# Tuning a nanobody against a Holliday junction resolvase

The Holliday junction resolvase of Candidatus Marsarchaeota has a largely hydrophobic patch where a tryptophan and several valines sit on β-strands, bordered by loops and a helix. Our binder, a nanobody, covers this surface. All structures here are computer models, and every effect on binding is predicted from them rather than measured.

The target sequence: MVNANKASRRKGWGYRKKKNPKNRNYVRGRAREYRVIRRLLKEGAVWVVRSYASHGPIDITAVFPDRVRLIQVKKEYLPPKERRELEGLALSFSAQNIQVEVWLSKNGRFQIEVIKPPRNS

The starting nanobody: DVQLVESGGGLVQAGGSLRLSCAASGFTSRYTLDYWGRQAPGKGREWVSGIYEPTGDTAYAKSVKGRFTISRDNAKNTLYLQMNNLKPEDTALYYCARLTLGRDIKEYWGQGTQVTVSS

Computed backbone of the complex, before any changes:
């Protein structure tokens, strides 16, 4: 189990470092994602990567010894349009050890759903 | 017609070194998570090392950290795994994989290259 994210970690002025409040939604979103990352590492992920910029529907990619989990992190609920997007993505991976998931943050807890391909016929 | 082709495997004595290559062709996305996995006889697949192209972040399985180094040459579109201080337990079929993470998310696999480490 290896995690290569240590290089930029610094503890000087930790008590003095305060977040700039100019984008509270961004700050809350990042905190939510870090909670997801910590839980994934505790569950045995060997590597967890946050998406670089907004390049698709996936916020977090987690590598496990036996599978890859592609995760969208949402507050409260998953809108129907976004559900259809994730279902299409799940269809692309039907024969692979890749799971598409949504983690819904509500009342300080996560509800985790594995997204399945859309049903046909 | 995308393709991943591994090379550089072979027979090596314990303590020796090998460098694996994974030549990628036909890919258009630059947002990739590239990794090496391995499968020893009678065992499941084991993730070995990965590199996240947009940031250059790397990670290693505990069993190989300090001995293996992943790198990528973007000009050649080639992923490398430098394996030093090889041990008999490193014997496996090594394969590269690429997970494209942009608008189209897909995973691609190479055929694998055999590494055999004798005592």
């Amino acid at each position: 189990m290896v995690n290569a994210n240590k290089a930029s970690r610094r503890k000087g002025w930790g008590y003095r470092k305060k977040k700039n409040p100019k984008n509270r939604n961004y700050v809350r979103g990042r905190a939510r994602e870090y909670r997801v990352i910590r839980r994934l590492l505790k569950e045995g992920a060997v590597w967890v990567v946050r998406s670089y910029a907004s390049h698709g529907p996936i916020d977090i990619t987690a590598v496990f010894p036996d599978r890859v989990r592609l995760i969208q992190v949402k507050k409260e609920y998953l809108p129907p349009k976004e559900r259809r997007e994730l279902e299409g993505l799940a269809l692309s991976f039907s024969a692979q050890n890749i799971q598409v998931e949504v983690w819904l943050s509500k009342n300080g807890r996560f509800q985790i759903e594995v997204i399945k391909p859309p049903r046909n016929s | 017609d995308v393709q991943l082709v591994e090379s550089g495997g072979g027979l090596v004595q314990a303590g020796g070194s090998l460098r694996l290559s994974c030549a990628a062709s036909g890919f258009t996305s630059r947002y990739t998570l590239d990794y090496w996995g391995r499968q020893a006889p009678g065992k499941g697949r084991e993730w070995v090392s990965g590199i996240y192209e947009p940031t250059g972040d790397t990670a290693y399985a505990k069993s190989v950290k300090g001995r293996f180094t992943i790198s990528r040459d973007n000009a050649k579109n080639t992923l490398y795994l430098q394996m030093n201080n090889l041990k008999p337990e490193d014997t496996a079929l090594y394969y590269c994989a690429r997970l494209t993470l942009g608008r189209d998310i897909k995973e691609y696999w190479g055929q694998g290259t055999q590494v055999t480490v004798s005592s």

Numbering runs sequentially along each chain, not by an antibody scheme, and both chains happen to have a Trp47 and a Tyr52. Each round makes swaps in the running best and is compared with it.

## Round 1: D57E and I105V

The binder's Asp57, in CDR2, grazes target Trp47, while Ile105, in CDR3, rests against target Ile58, Leu89 and Phe93. Together, the swaps are predicted to strengthen binding greatly.

Glu57 lies against target Trp47 and hydrogen-bonds to it, probably thanks to its longer reach. Val105 keeps isoleucine's partners and adds target Pro57, and binder Leu33 picks up target Thr61. Either swap could be responsible, and both carry forward.

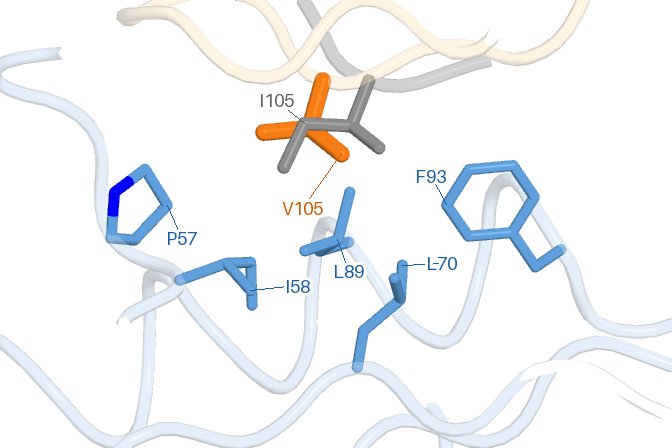
I105V beside target Pro57, Ile58, Leu89 and Phe93, with the old side chain gray, the new one orange and target residues blue. Dashes in these pictures mark polar contacts in a single prediction; only those that persist from model to model count as bonds in the text.

## Round 2: G50L and E57Q

In CDR2, Gly50 just brushes target Trp47, the hydrogen-bond partner of Glu57. This pair is expected to reduce affinity sharply.

Leu50 meets target Trp47 and Val63, but Gln57 lacks the hydrogen bond, and the nanobody shifts, losing contacts elsewhere on the strands. Bulk at position 50 may push it out of place.

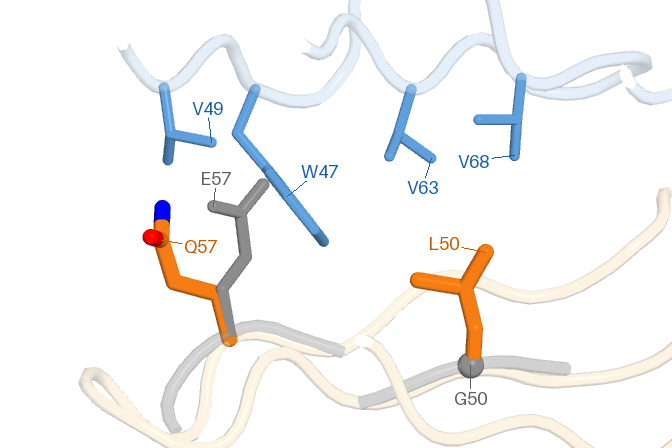
G50L and E57Q near target Trp47 and Val63, with the old binder laid onto the new pose.

## Round 3: Y52F and L101V

Binder Tyr52 leans on target Trp47 and Val49, and the backbone of binder Leu101 hydrogen-bonds to target Ser54. Much weaker binding is predicted.

The variant cannot be placed on the target with confidence, so no contacts tell us whether the missing hydroxyl or the shorter CDR3 side chain matters.

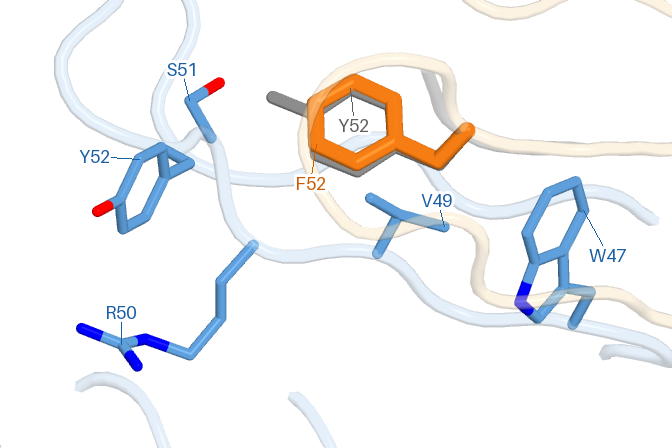
Y52F near target Trp47, Val49 and Tyr52, with the variant laid onto the earlier pose.

## Round 4: Y31H and P54K

CDR1's Tyr31 touches target Ala53 and Ser54 and hydrogen-bonds to the alanine's backbone. Binder Pro54 has no consistent partner. The swaps are expected to reduce affinity substantially.

No reliable arrangement of the complex emerges. Histidine may fall short of tyrosine's hydrogen bond, or lysine may unsettle CDR2.

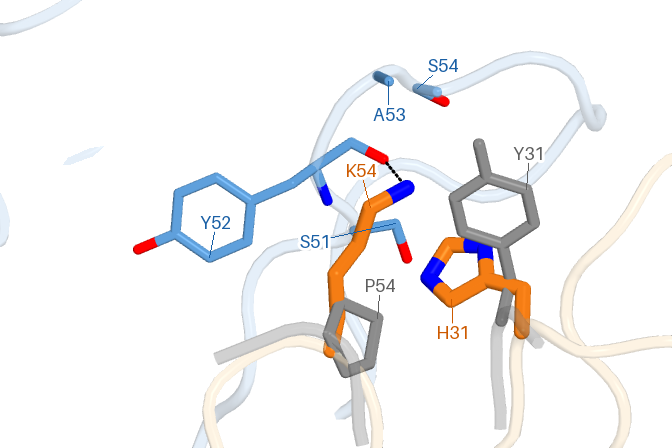
Y31H and P54K beside target Tyr52, Ala53 and Ser54.

## Round 5: P54Q and V105W

Binder Pro54 still lacks a steady contact, whereas Val105 nestles among target Pro57, Ile58, Leu89 and Phe93. Binding is predicted to weaken greatly.

The variant's position is uncertain, but tryptophan is plausibly too large for this niche between loop and helix.

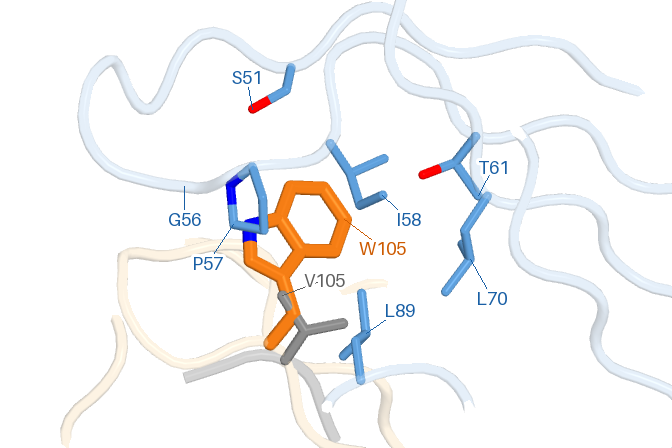
V105W among target Pro57, Ile58, Leu70 and Leu89.

## Round 6: G50R and K106D

The binder's Gly50 and Lys106 make only glancing contact, with target Trp47 and Phe93 respectively. A large reduction in affinity is expected.

There is no trustworthy geometry to inspect. A long, charged arginine may fit poorly against the hydrophobic strands, though the charge reversal in CDR3 could also contribute.

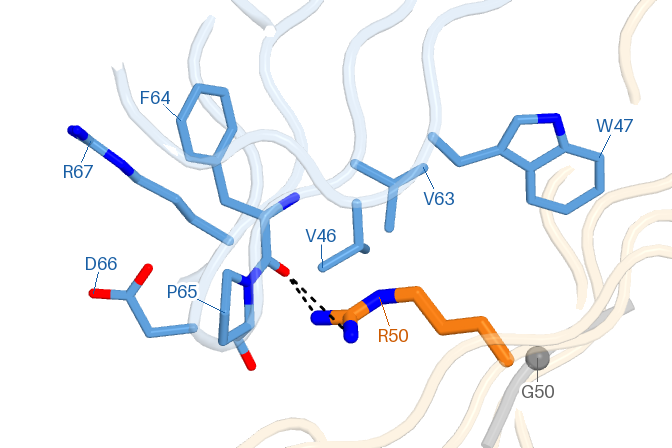
G50R near target Val46, Trp47 and Val63.

## Round 7: I51F and E57M

Binder Ile51 skims target Trp47, while Glu57 presses against that ring and hydrogen-bonds to it. These swaps are predicted to weaken binding markedly.

Phe51 and Met57 make only faint contact with the target. Binder Tyr52 gains a hydrogen bond to the backbone of target Arg50, which apparently cannot make up for what glutamate supplies.

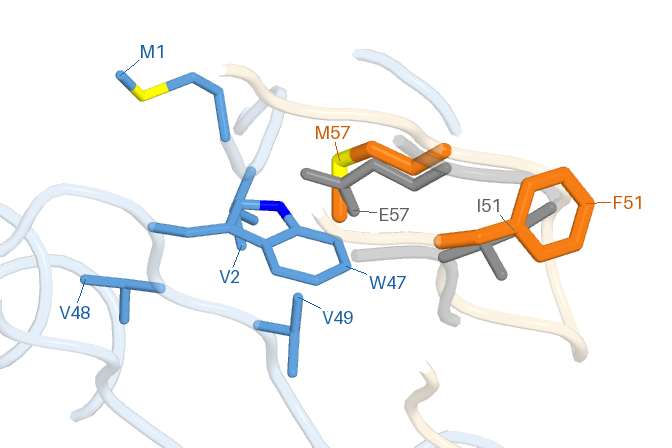
I51F and E57M near target Trp47, Val48 and Val49.

## Round 8: G50W and E57F

Aromatic rings replace binder Gly50, which scarcely reaches target Trp47, and Glu57, which hydrogen-bonds to it. Expected affinity falls steeply.

The model settles on no dependable placement. Phenylalanine cannot reproduce the hydrogen bond, and tryptophan may crowd the interface.

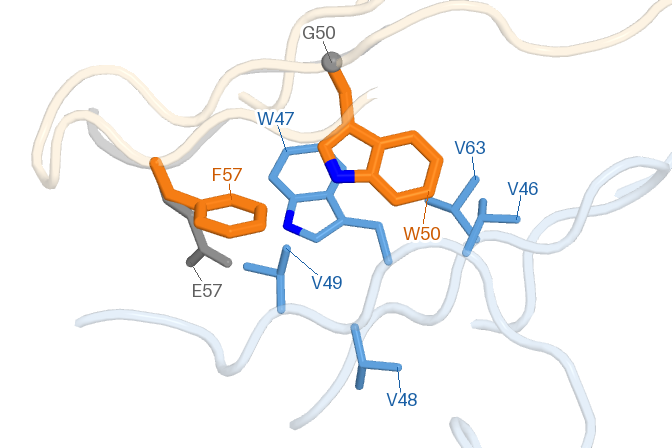
G50W and E57F around target Trp47 and Val63, with the variant laid onto the earlier pose.

## Round 9: V105A and E107L

In CDR3, Val105 contacts target Pro57, Ile58, Leu89 and Phe93, and Glu107 lies on target Ile98. The prediction is for far weaker binding.

Of those partners, Ala105 keeps only Phe93, while Leu107 retains Ile98. Their backbones hydrogen-bond to target Ser92 and Gln96, but the nanobody moves and its Glu57 stops packing against target Trp47. Alanine probably leaves the niche underfilled.

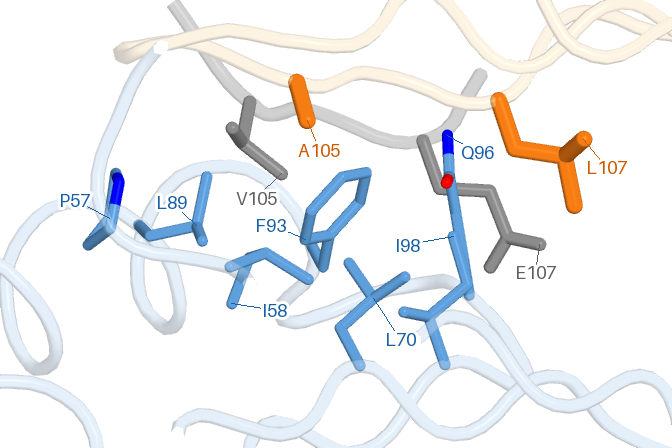
V105A and E107L near target Ile58, Leu89, Phe93 and Ile98.

## Round 10: Y31D and L33I

CDR1's Tyr31 engages target Ala53 and Ser54, and its Leu33 covers target Trp47, Val49 and Thr61. The pair is expected to enhance affinity.

Ile33 keeps the same partners, and Asp31 merely brushes target Tyr52, so the contacts do not explain the gain. Both swaps join the running best.

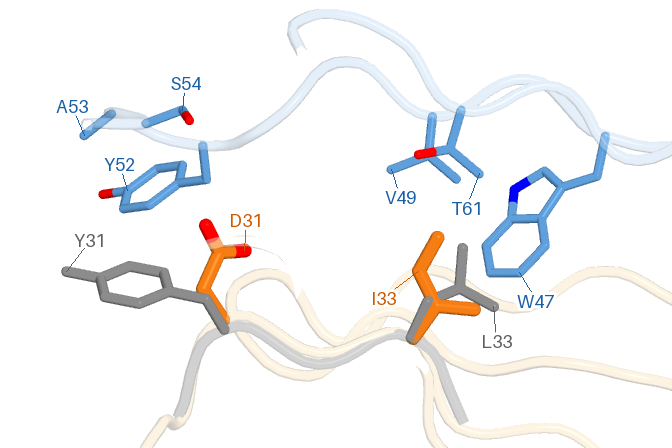
Y31D and L33I near target Trp47, Val49, Tyr52 and Ser54.

## Round 11: I33L and I51V

Binder Ile33 sits on target Trp47, Val49 and Thr61, while Ile51 grazes that same tryptophan. Predicted binding is essentially unchanged.

Leu33 drops the contact with target Val49, and Val51 stays peripheral. This hints that Y31D mattered more in round 10, although I51V clouds the comparison. The running best keeps both isoleucines.

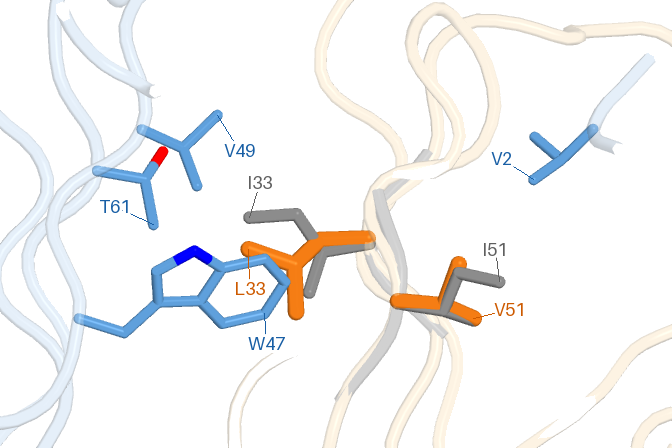
I33L and I51V near target Trp47, Val49 and Thr61, with the old binder laid onto the new pose.

## Round 12: L101N and K106Y

Binder Leu101 lightly touches target Ser51, Gly56 and Thr61, and Lys106 skims target Phe93. These changes are expected to reduce affinity greatly.

Asn101 hydrogen-bonds to target Ser51, and Tyr106 both hydrogen-bonds to and rests on target Lys6. However, the nanobody shifts and its Val105 loses target Ile58. The new polar contacts seem to come at the expense of overall fit.

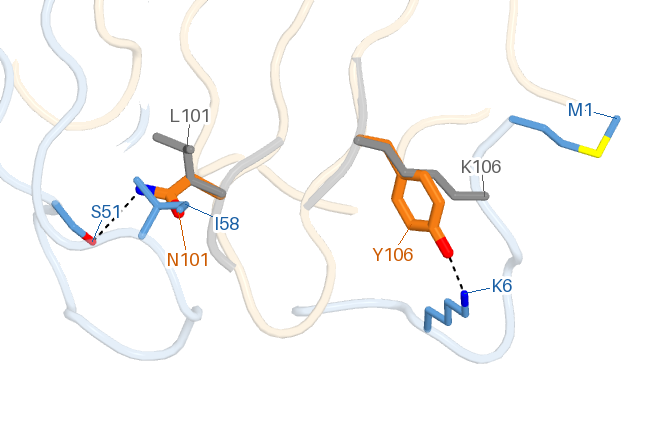
L101N and K106Y near target Lys6, Ser51 and Ile58, with the old binder laid onto the new pose.

## Round 13: G50Y and G102Y

Both binder glycines make marginal contact, Gly50 with target Trp47 and Gly102 with target Gly56 and Pro57. The tyrosines are predicted to weaken binding severely.

No convincing pose results. Either site may need glycine's small size or backbone freedom.

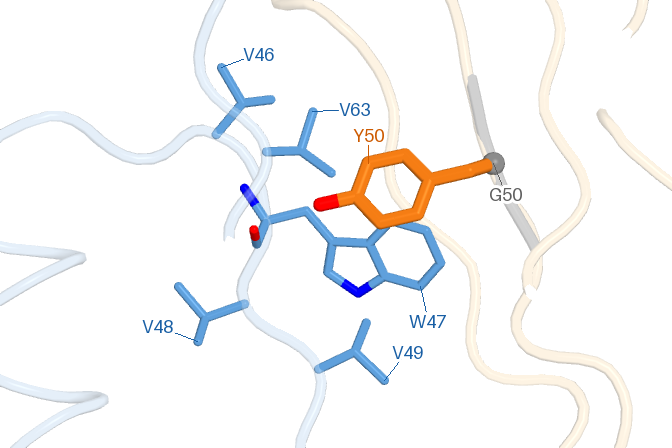
G50Y near target Trp47 and Val63, with the variant laid onto the earlier pose.

## Round 14: G50P and Y52R

Binder Gly50 brushes target Trp47. Binder Tyr52 spans target Trp47, Val49 and Tyr52, hydrogen-bonding to the backbone of the last. Affinity is expected to drop a long way.

Pro50 meets target Trp47, and Arg52 keeps tyrosine's packing partners but bonds to the backbone of target Arg50 instead. Despite new contacts elsewhere, the binder's framework Trp47 loses target Val46 and Trp47, and Glu57 loses its hydrogen bond. Disruption around the target's tryptophan is the likely cost.

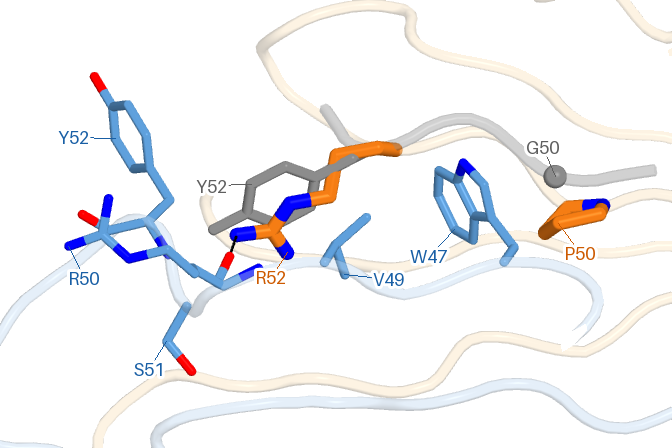
G50P and Y52R near target Trp47, Val49, Arg50 and Tyr52.

## Round 15: P54A and E107N

In the running best, Pro54 now touches target Tyr52, and Glu107 rests on target Ile98. This combination is predicted to strengthen binding.

Both contacts survive, and Asn107 adds a hydrogen bond to target Gln96. A short, neutral amide may suit this partly polar edge, though Ala54 could also help. Both swaps carry forward.

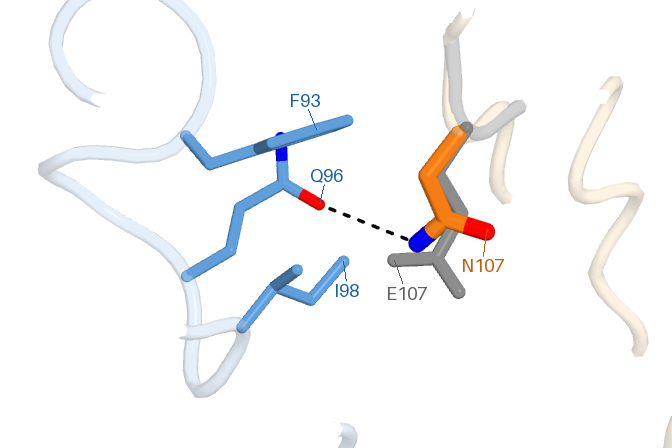
E107N beside target Phe93, Gln96 and Ile98.

## Round 16: Y52M and V105M

Binder Tyr52 lies across target Trp47, Val49 and Tyr52, and Val105 sits among target Pro57, Ile58, Leu89 and Phe93. The methionines are expected to reduce affinity sharply.

Met52 preserves the packing but loses the hydrogen bond to the target's backbone. Met105 trades target Pro57 for Leu70, the nanobody shifts, and its Ile33 leaves target Val49. Shape appears to matter here as well as hydrophobicity.

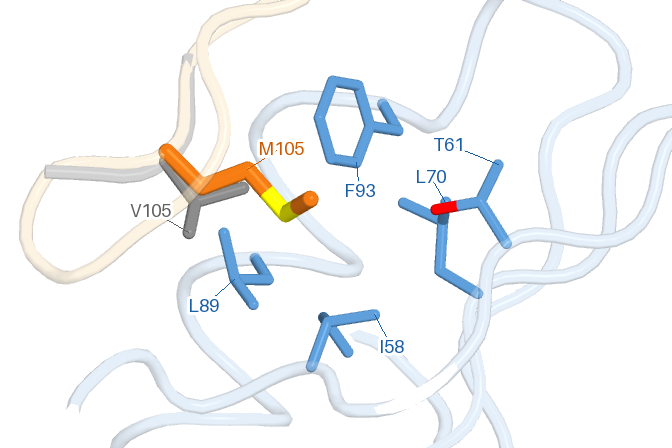
V105M among target Ile58, Leu70, Leu89 and Phe93, with the old binder laid onto the new pose.

## Round 17: L101I and N107L

Binder Leu101 loosely borders target residues including Ser51, Ile58 and Thr61. Asn107 hydrogen-bonds to target Gln96 and touches Ile98. Weaker binding is predicted.

Ile101 makes a backbone hydrogen bond to target Ser54. Leu107 keeps Ile98 but loses the bond to Gln96, and a backbone hydrogen bond between binder Trp47 and target Pro65 disappears. Those losses probably outweigh the gain.

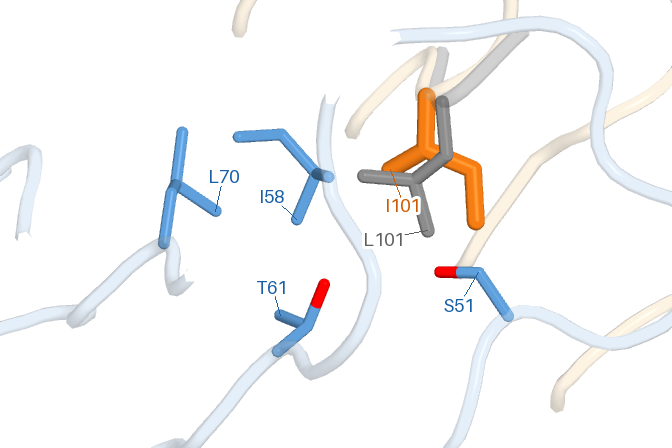
L101I near target Ser51, Ile58, Thr61 and Leu70.

## What this target wants from a binder

The best design overall comes from round 15. It carries Y31D, L33I, P54A, D57E, I105V and E107N, and is predicted to bind far more strongly than the starting nanobody.

Its sequence: DVQLVESGGGLVQAGGSLRLSCAASGFTSRDTIDYWGRQAPGKGREWVSGIYEATGETAYAKSVKGRFTISRDNAKNTLYLQMNNLKPEDTALYYCARLTLGRDVKNYWGQGTQVTVSS

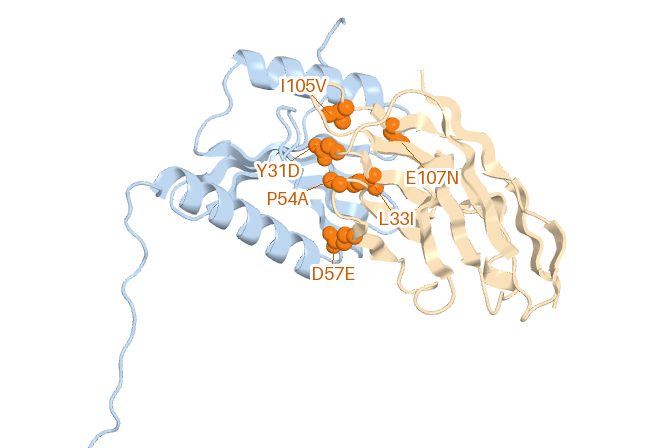
The final complex, with the target pale blue, the binder pale orange and side chains that differ from the start as orange spheres.

Because swaps always come in pairs, preferences at single positions are inferences. The predictions favor a binder that surrounds target Trp47 with Ile or Leu at 33, framework Trp47, Tyr52, Ala59 and a hydrogen-bonding Glu57. In CDR3, they favor a compact valine at 105 against target Pro57, Ile58, Leu89 and Phe93. At the edges they favor small or polar side chains: in the final model, Asp31 hydrogen-bonds to target Ser54, Ala54 touches target Tyr52, and Asn107 hydrogen-bonds to target Gln96.

The predictions argue against replacing the binder's Gly50 or Tyr52, giving up the Glu57 hydrogen bond, putting Ala, Met or Trp at 105, or putting Leu at 107. Every variant that changes binder Leu101 also fares worse. New contacts appear to be worth little when they disturb the fit on the target's strands or in the niche beside its helix.